Nanobody mutants against ribosomal protein bS6m

The target is small ribosomal subunit protein bS6m: MPRYELALILKAMRRPETAAALKRTIESLMDRGAIVRNLESLGERALPYRISSHSQQHSRGGYFLVDFYAPTSAVENILEHLARDIDVVRPNIVKHPLTQEVKECDGIVPVPLEEKLYSTKRRKK

The starting nanobody, numbered sequentially along its chain, is: QLQLVESGGGLVQAGGSMRLSCAASRNIVFADQGWHRQAPGKQRELVAKIFLGRPYYADSVKGRFTISRDNTKNTVYLQMNSLKVEDTAVYYCAAEDVLSEREYWGQGTQVTVSS

This is the structural model for those sequences.
């Protein structure tokens, strides 16, 4: 399975809403056969332009990066699903810059979401 | 180090079409990427850019040019239709990494529109 990065911008929301949106995102990836390697919060940041999403304009958003493996055939379906989520400003999936065999790595998805939401400097897992 | 490689330039008749490509040596996940051009004796100007699927166009090219990104190939395309002599310029691919605010530029490709 190829390795991808999901560039995810969520609406600027409070912690519980943001955590719920991230959980839905991760579950939707796994439901489509993805293996999630890592989720990283990059903080709330300005967008380079105002972006309209679901009839709302946004000038800021929460930036997240999801590192995952998935079948090539699933990528478009994942993007279409994420684009329908009202809390998602922009999803984008790119091929990971380094192709590596799956080994070591200890990213476990279900537990660290809240820690990733509030970390300004990532503690390793 | 990111490298951008433009391709697809050349000579075309007025009213014709041309497609430029910009391949990146690696992906930039939050890239604001696009095209600038510089005509002889003029300053470089923005033509179009795209950020996570949202395009932006200079007024002079709206409706004639289309920017798109193929995420599987790390490649941005500029489809130029209804070309005019005024579109003659060197076209430069550019990318900004929104997280680091670093800018990267390609070498440029010549587009010549003859009447």
């Amino acid at each position: 399975m190829p390795r991808y990065e999901l560039a995810l911008i969520l609406k600027a929301m409070r912690r519980p809403e943001t955590a719920a949106a991230l959980k839905r995102t991760i579950e939707s990836l796994m439901d489509r056969g993805a293996i999630v390697r890592n989720l990283e919060s990059l903080g709330e940041r300005a967008l380079p332009y105002r972006i309209s999403s679901h009839s709302q304009q946004h000038s800021r958003g929460g930036y997240f990066l999801v590192d995952f493996y998935a079948p090539t055939s699933a990528v478009e379906n994942i993007l279409e699903h994420l684009a329908r989520d009202i809390d998602v400003v922009r999803p984008n999936i790119v091929k990971h810059p380094l192709t590596q065999e799956v080994k070591e790595c200890d990213g476990i998805v279900p537990v660290p979401l809240e820690e990733k939401l509030y970390s300004t400097k990532r503690r390793k897992k | 180090q990111l490298q951008l490689v433009e391709s697809g330039g050349g000579l075309v008749q007025a009213g014709g079409s041309m497609r430029l490509s910009c391949a990146a040596s690696r992906n930039i996940v939050f890239a604001d990427q696009g095209w600038h051009r510089q005509a002889p004796g003029k300053q470089r100007e923005l033509v179009a850019k795209i950020f996570l699927g949202r395009p932006y166009y200079a007024d002079s090219v709206k409706g004639r040019f289309t920017i798109s990104r193929d995420n599987t190939k790390n490649t941005v395309y500029l489809q130029m239709n209804s070309l005019k002599v005024e579109d003659t310029a060197v076209y430069y691919c550019a990318a900004e990494d929104v997280l680091s605010e670093r800018e990267y530029w390609g070498q440029g490709t010549q587009v010549t529109v003859s009447s």

All structures and outcomes here are predicted rather than measured, and real binding may differ.

Relative to the starting nanobody, would F to M at position 30 with K to W at position 49 be expected to raise or lower binding? Lower it sharply. F30 in CDR1 normally nestles among the target's A7, I9, L42 and Y63, while K49 in CDR2 rests on target Y49. The mutant cannot be placed reliably, and either mutation could be responsible.

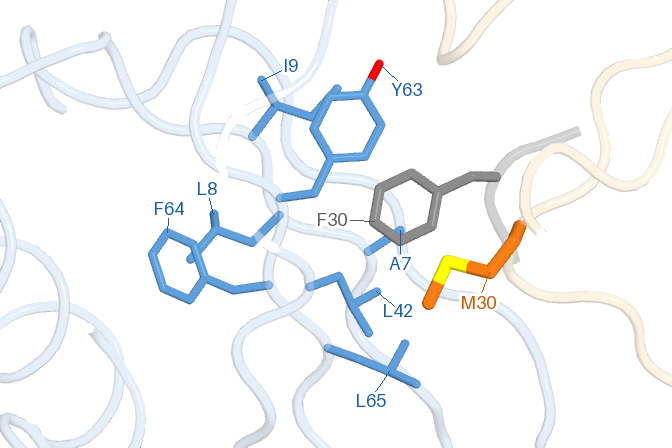
F to M at position 30 is overlaid on the earlier pose, old side chain gray and new orange, with target residues including A7, I9, L42 and Y63 in blue. The close-ups each come from a single predicted structure, whose polar contacts are dashed; the text follows the consensus of the predictions, so the two can differ.

How does R to S at position 54 fare against the starting design? Far better, by prediction, and it becomes the current lead. In CDR2, arginine lies against the target's Y49 and I51. Serine keeps the I51 contact and makes a backbone hydrogen bond to Y49, perhaps because a smaller side chain lets the loop settle closer. Elsewhere, binder F30 gains target L65, and binder N71 loses target V94.

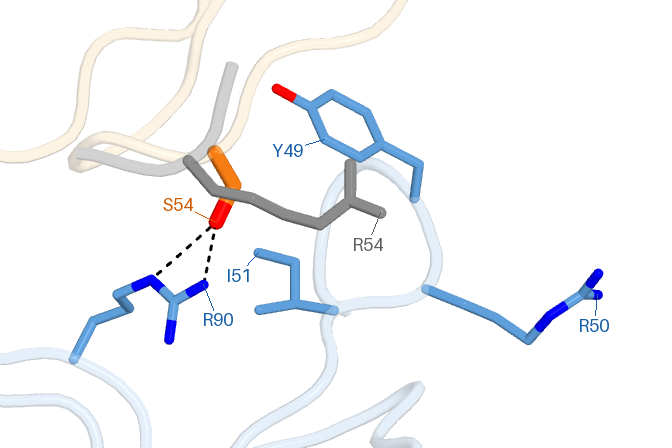
R to S at position 54 is shown with target Y49, R50, I51 and R90.

Does L to T at position 52 improve or worsen predicted binding? It worsens it. This CDR2 leucine touches the target's I9, R90 and N92 and makes a backbone hydrogen bond to R90. Threonine, shorter and more polar, only rests against R90. A new hydrogen bond from binder N27 to the backbone of target K95 apparently cannot compensate.

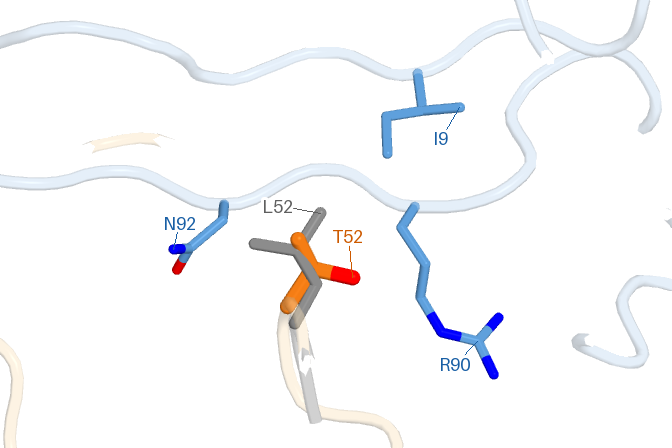
L to T at position 52 is shown with target I9, R90 and N92.

Would Y to D at position 56 with E to Y at position 96 be expected to raise or lower binding? Lower it, most likely. Both residues at 56 touch target Y49, and neither at 96, in CDR3, holds a steady contact. Aspartate may be a poorer partner for an aromatic ring, but the two effects cannot be separated.

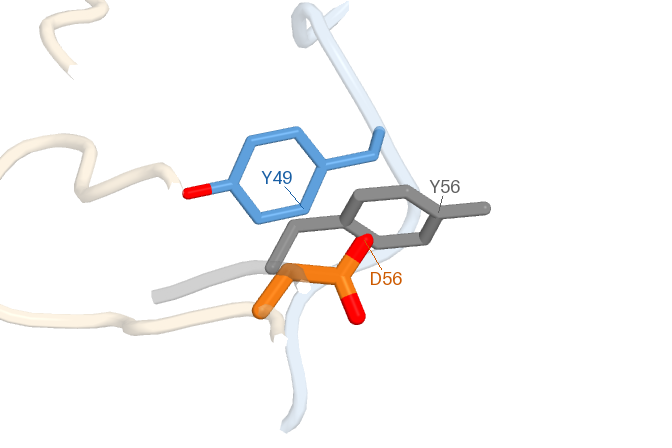
Y to D at position 56 is shown with target Y49.

How does S to T at position 54 with L to W at position 99 compare with the current lead? It is predicted to fare far worse. Threonine keeps serine's contacts, adding packing against target Y49 and a hydrogen bond to target R90. In CDR3, leucine touches the target's L42, R45 and Y63, whereas tryptophan loses Y63 and gains a backbone hydrogen bond to R45. Extra hydrogen bonds evidently guarantee nothing.

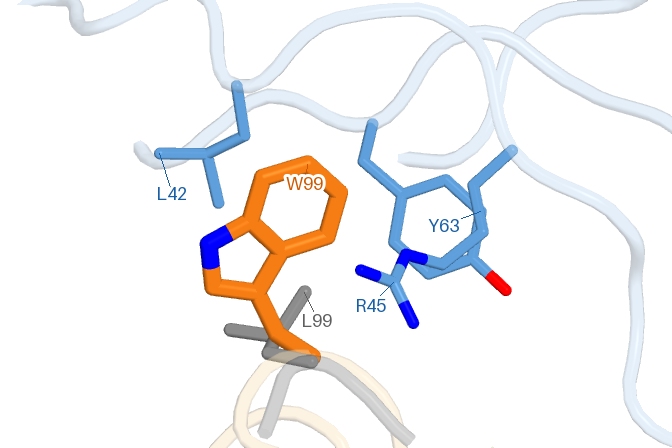
L to W at position 99, one of two mutations, appears with target L42, R45 and Y63.

Does L to W at position 99 alone improve or worsen modelled binding? It worsens it greatly. Tryptophan reaches all three of leucine's partners, but the nanobody shifts, parting its D32 from target P48 and its V98 from target Y63. The large ring seems to fit only at the expense of other contacts, which could also explain the previous result.

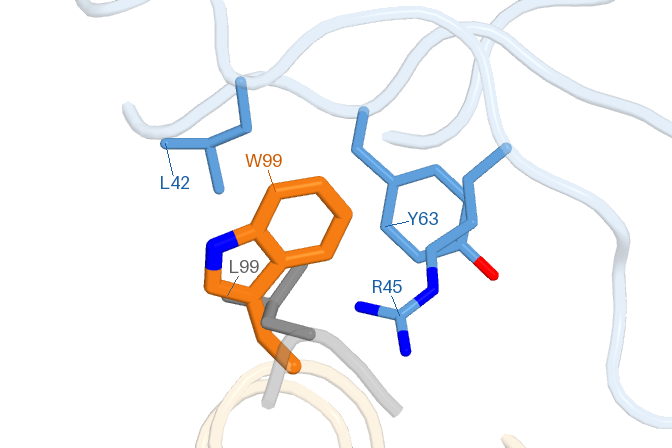
L to W at position 99 appears with target L42, R45 and Y63.

Would V to F at position 29 be expected to raise or lower binding? Lower it. This CDR1 valine sits against the target's A7 and L65. Phenylalanine keeps L65 but trades A7 for E5 as the pose shifts, suggesting that its ring is too bulky for the spot valine fills.

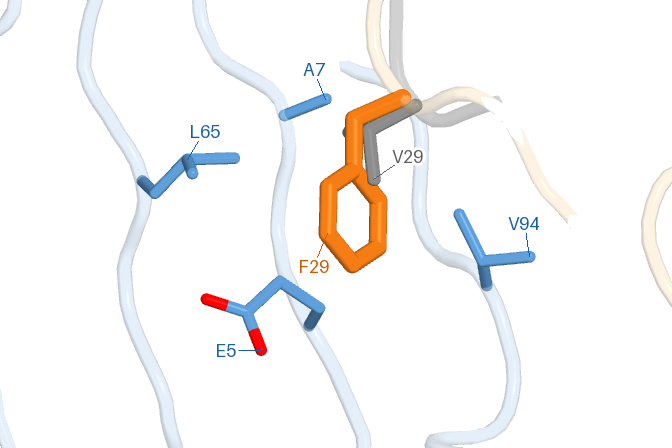
V to F at position 29 appears with target E5, A7, L65 and V94.

How does Y to E at position 56 fare against the current lead? Worse, according to the prediction. Tyrosine leans on target Y49, whereas the mutant docks differently and its glutamate only grazes target R15. A negative charge probably substitutes poorly for the ring's packing surface.

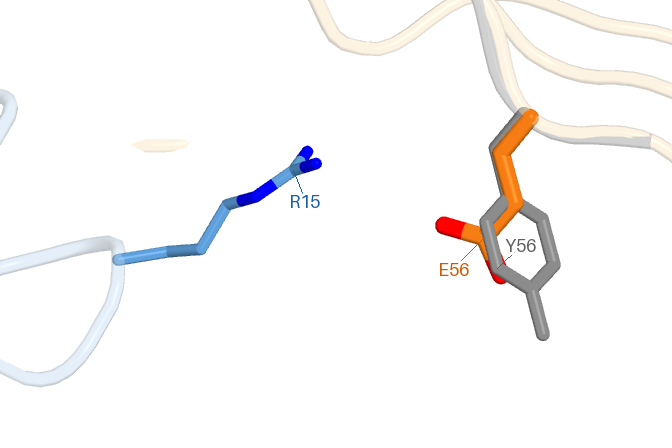
Y to E at position 56 appears near target R15, with the two binders overlaid.

Does F to S at position 30 with V to N at position 98 improve or worsen predicted binding? It worsens it severely, and no dependable pose emerges. In the current lead, F30 covers the target's A7, I9, L42, Y63 and L65, and binder V98 also meets Y63. Small polar replacements presumably leave this hydrophobic patch poorly covered, though each one's share is unknown.

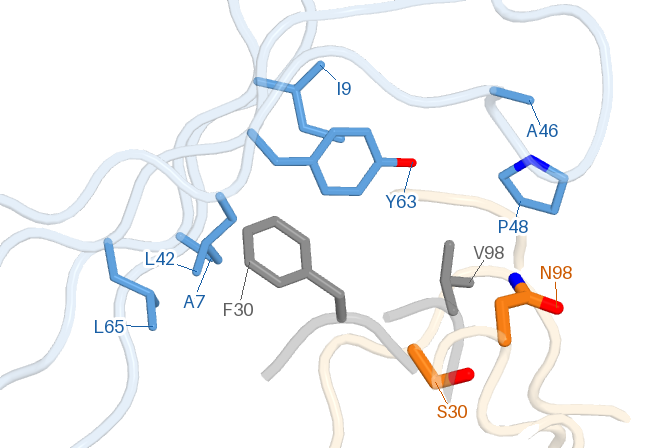
F to S at position 30 and V to N at position 98 are overlaid on the earlier pose near target I9, L42, P48 and Y63.

Would F to E at position 30 with L to R at position 99 be expected to raise or lower binding? Lower it steeply. Both original side chains lie against the target's L42 and Y63, and the mutant has no trustworthy placement. Burying charges on a nonpolar surface is costly, which may explain the loss.

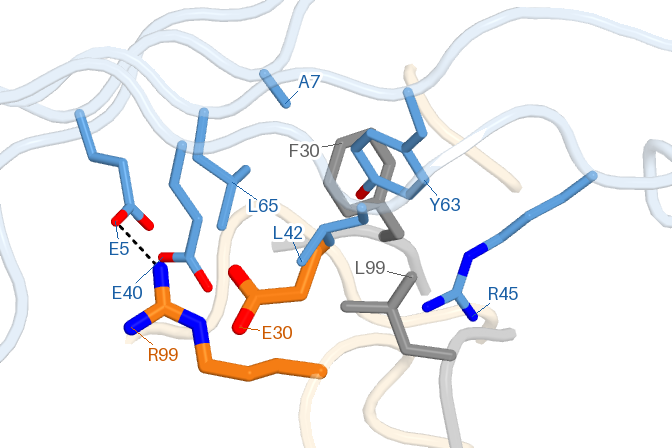
F to E at position 30 and L to R at position 99 appear with target A7, L42, R45 and Y63.

How does Y to E at position 56 with V to I at position 98 compare with the current lead? It is predicted to do far worse. The nanobody sits differently: position 56 trades target Y49 for a salt bridge with target R15, and position 98 trades target Y63 for K23. Since E56 alone costs less, isoleucine seems to add to the harm in this pairing.

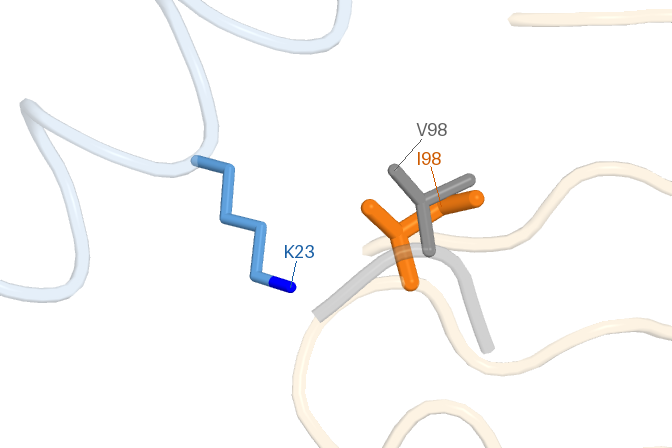
V to I at position 98 appears near target K23, with the two binders overlaid.

Does D to W at position 32 with L to D at position 99 improve or worsen computed binding? It worsens it greatly, leaving the pose uncertain. Tryptophan may crowd target P48, where binder D32 rests, and aspartate cannot supply leucine's nonpolar surface to target L42 and Y63. Either could dominate.

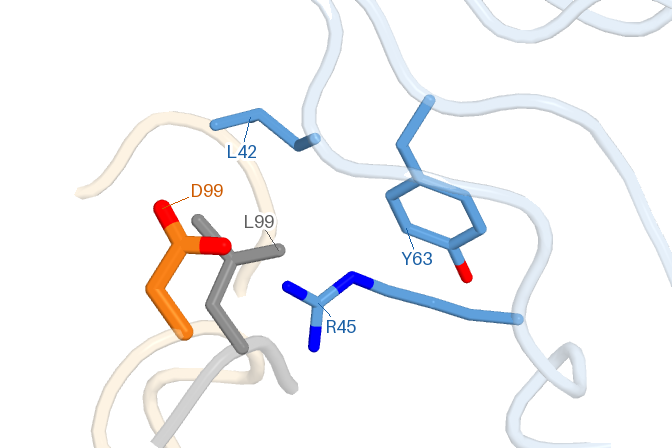
L to D at position 99 is overlaid on the earlier pose beside target L42, R45 and Y63.

Would D to E at position 32 with Y to E at position 56 be expected to raise or lower binding? Lower it, most likely. The original residues touch target P48 and Y49 respectively, while both glutamates form salt bridges with target R15 in a different pose. Those charge pairs apparently do not repay the lost packing.

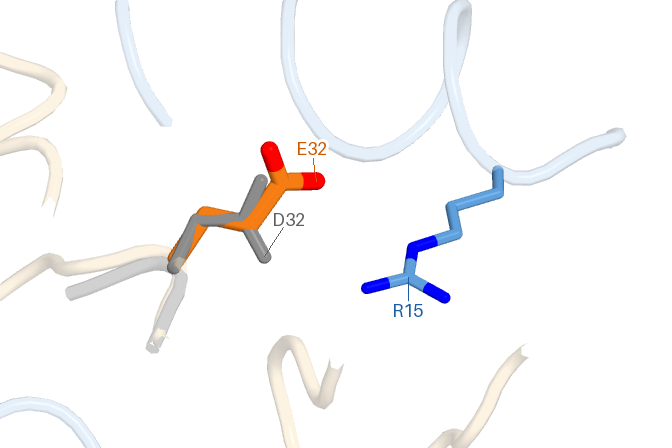
D to E at position 32 appears near target R15, with the two binders overlaid.

How does N to I at position 27 with E to R at position 96 fare? Better, by prediction, and both mutations join the current lead. In CDR1, isoleucine touches target V94 just as asparagine does, and may suit that nonpolar neighbour more. Binder R96 merely brushes target P48, where E96 has no steady partner. The contacts do not reveal which mutation helps.

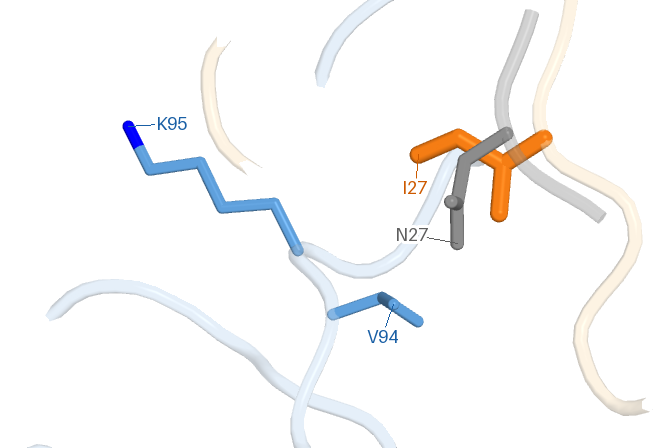
N to I at position 27 is shown with target V94 and K95.

Does L to M at position 52 with Y to I at position 56 improve or worsen predicted binding? It improves it, and this mutant becomes the current lead. Methionine keeps all of leucine's contacts and also reaches the target's A7 and P91, while isoleucine stays on target Y49. Methionine's longer, flexible chain is a plausible cause, but neither mutation is tested alone.

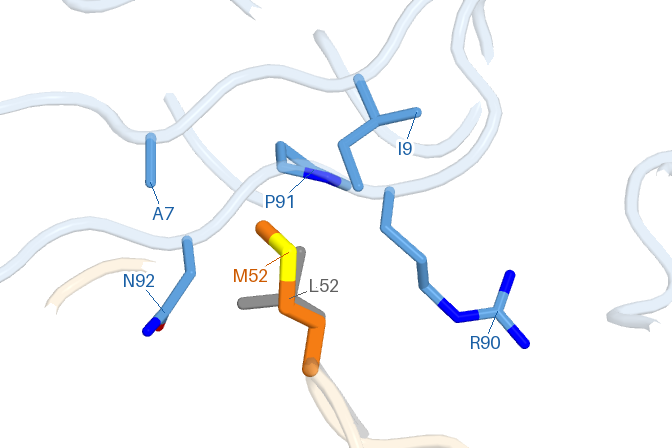
L to M at position 52 is shown with target A7, I9, R90, P91 and N92.

Would M to L at position 52 with I to E at position 56 be expected to raise or lower binding? Lower it substantially. Leucine gives up target A7 and P91. Glutamate still touches target Y49 but replaces a nonpolar side chain with a charge, which probably contributes, given the earlier result for E56 alone.

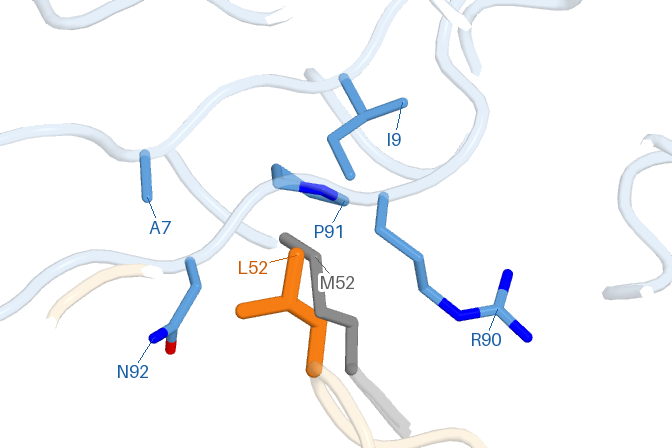
M to L at position 52 is shown with target A7, I9, R90, P91 and N92.

How does S to W at position 54 with L to E at position 99 compare with the current lead? It is predicted to fare far worse. Tryptophan keeps serine's contacts and spreads onto the target's Y49, S52 and R90, while binder M52 loses target P91. Glutamate stays on target L42 but swaps packing against R45 for a backbone hydrogen bond. Crowding, misplaced charge or both may be responsible.

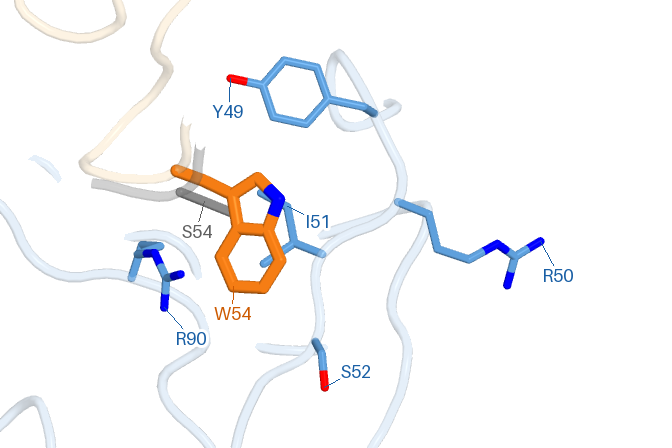
S to W at position 54 is shown with target Y49, I51, S52 and R90.

The best design overall carries I27, M52, S54, I56 and R96 and is predicted to bind far better than the start: QLQLVESGGGLVQAGGSMRLSCAASRIIVFADQGWHRQAPGKQRELVAKIFMGSPIYADSVKGRFTISRDNTKNTVYLQMNSLKVEDTAVYYCAARDVLSEREYWGQGTQVTVSS

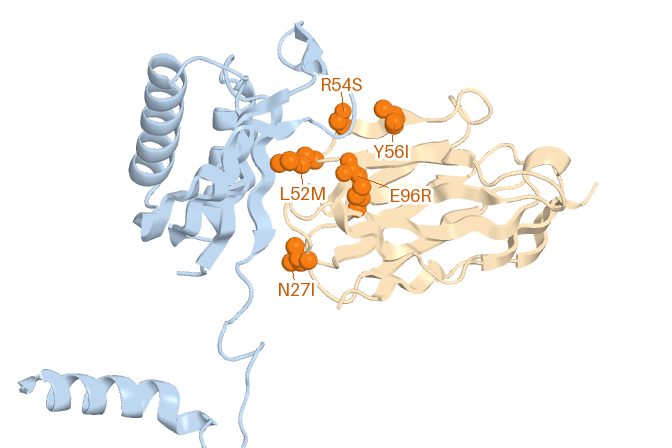
The final complex shows the target in pale blue and the nanobody in pale orange, with mutated side chains as orange spheres.

The predictions favor a binder that covers the target's strands and the loop around Y49 with well-fitted, mostly nonpolar side chains. Aromatic binder residues F30 and F51 anchor the interface, both touching target I9 and Y63, although F51 is never varied and F30 never alone. Around them, the predictions favor compact valines at 29 and 98, leucine at 99, and flexible methionine at 52 together with isoleucine at 56. Small serine at 54 gives the clearest single gain, while I27 and R96 are supported only as a pair.

The predictions argue against bulky rings at binder positions 29 and 99, a short polar residue at 52 and negative charge at 56. Paired mutations also warn against polar residues at 30 and charge at 99. New hydrogen bonds and salt bridges appear to be a poor trade when they cost existing packing or move the nanobody.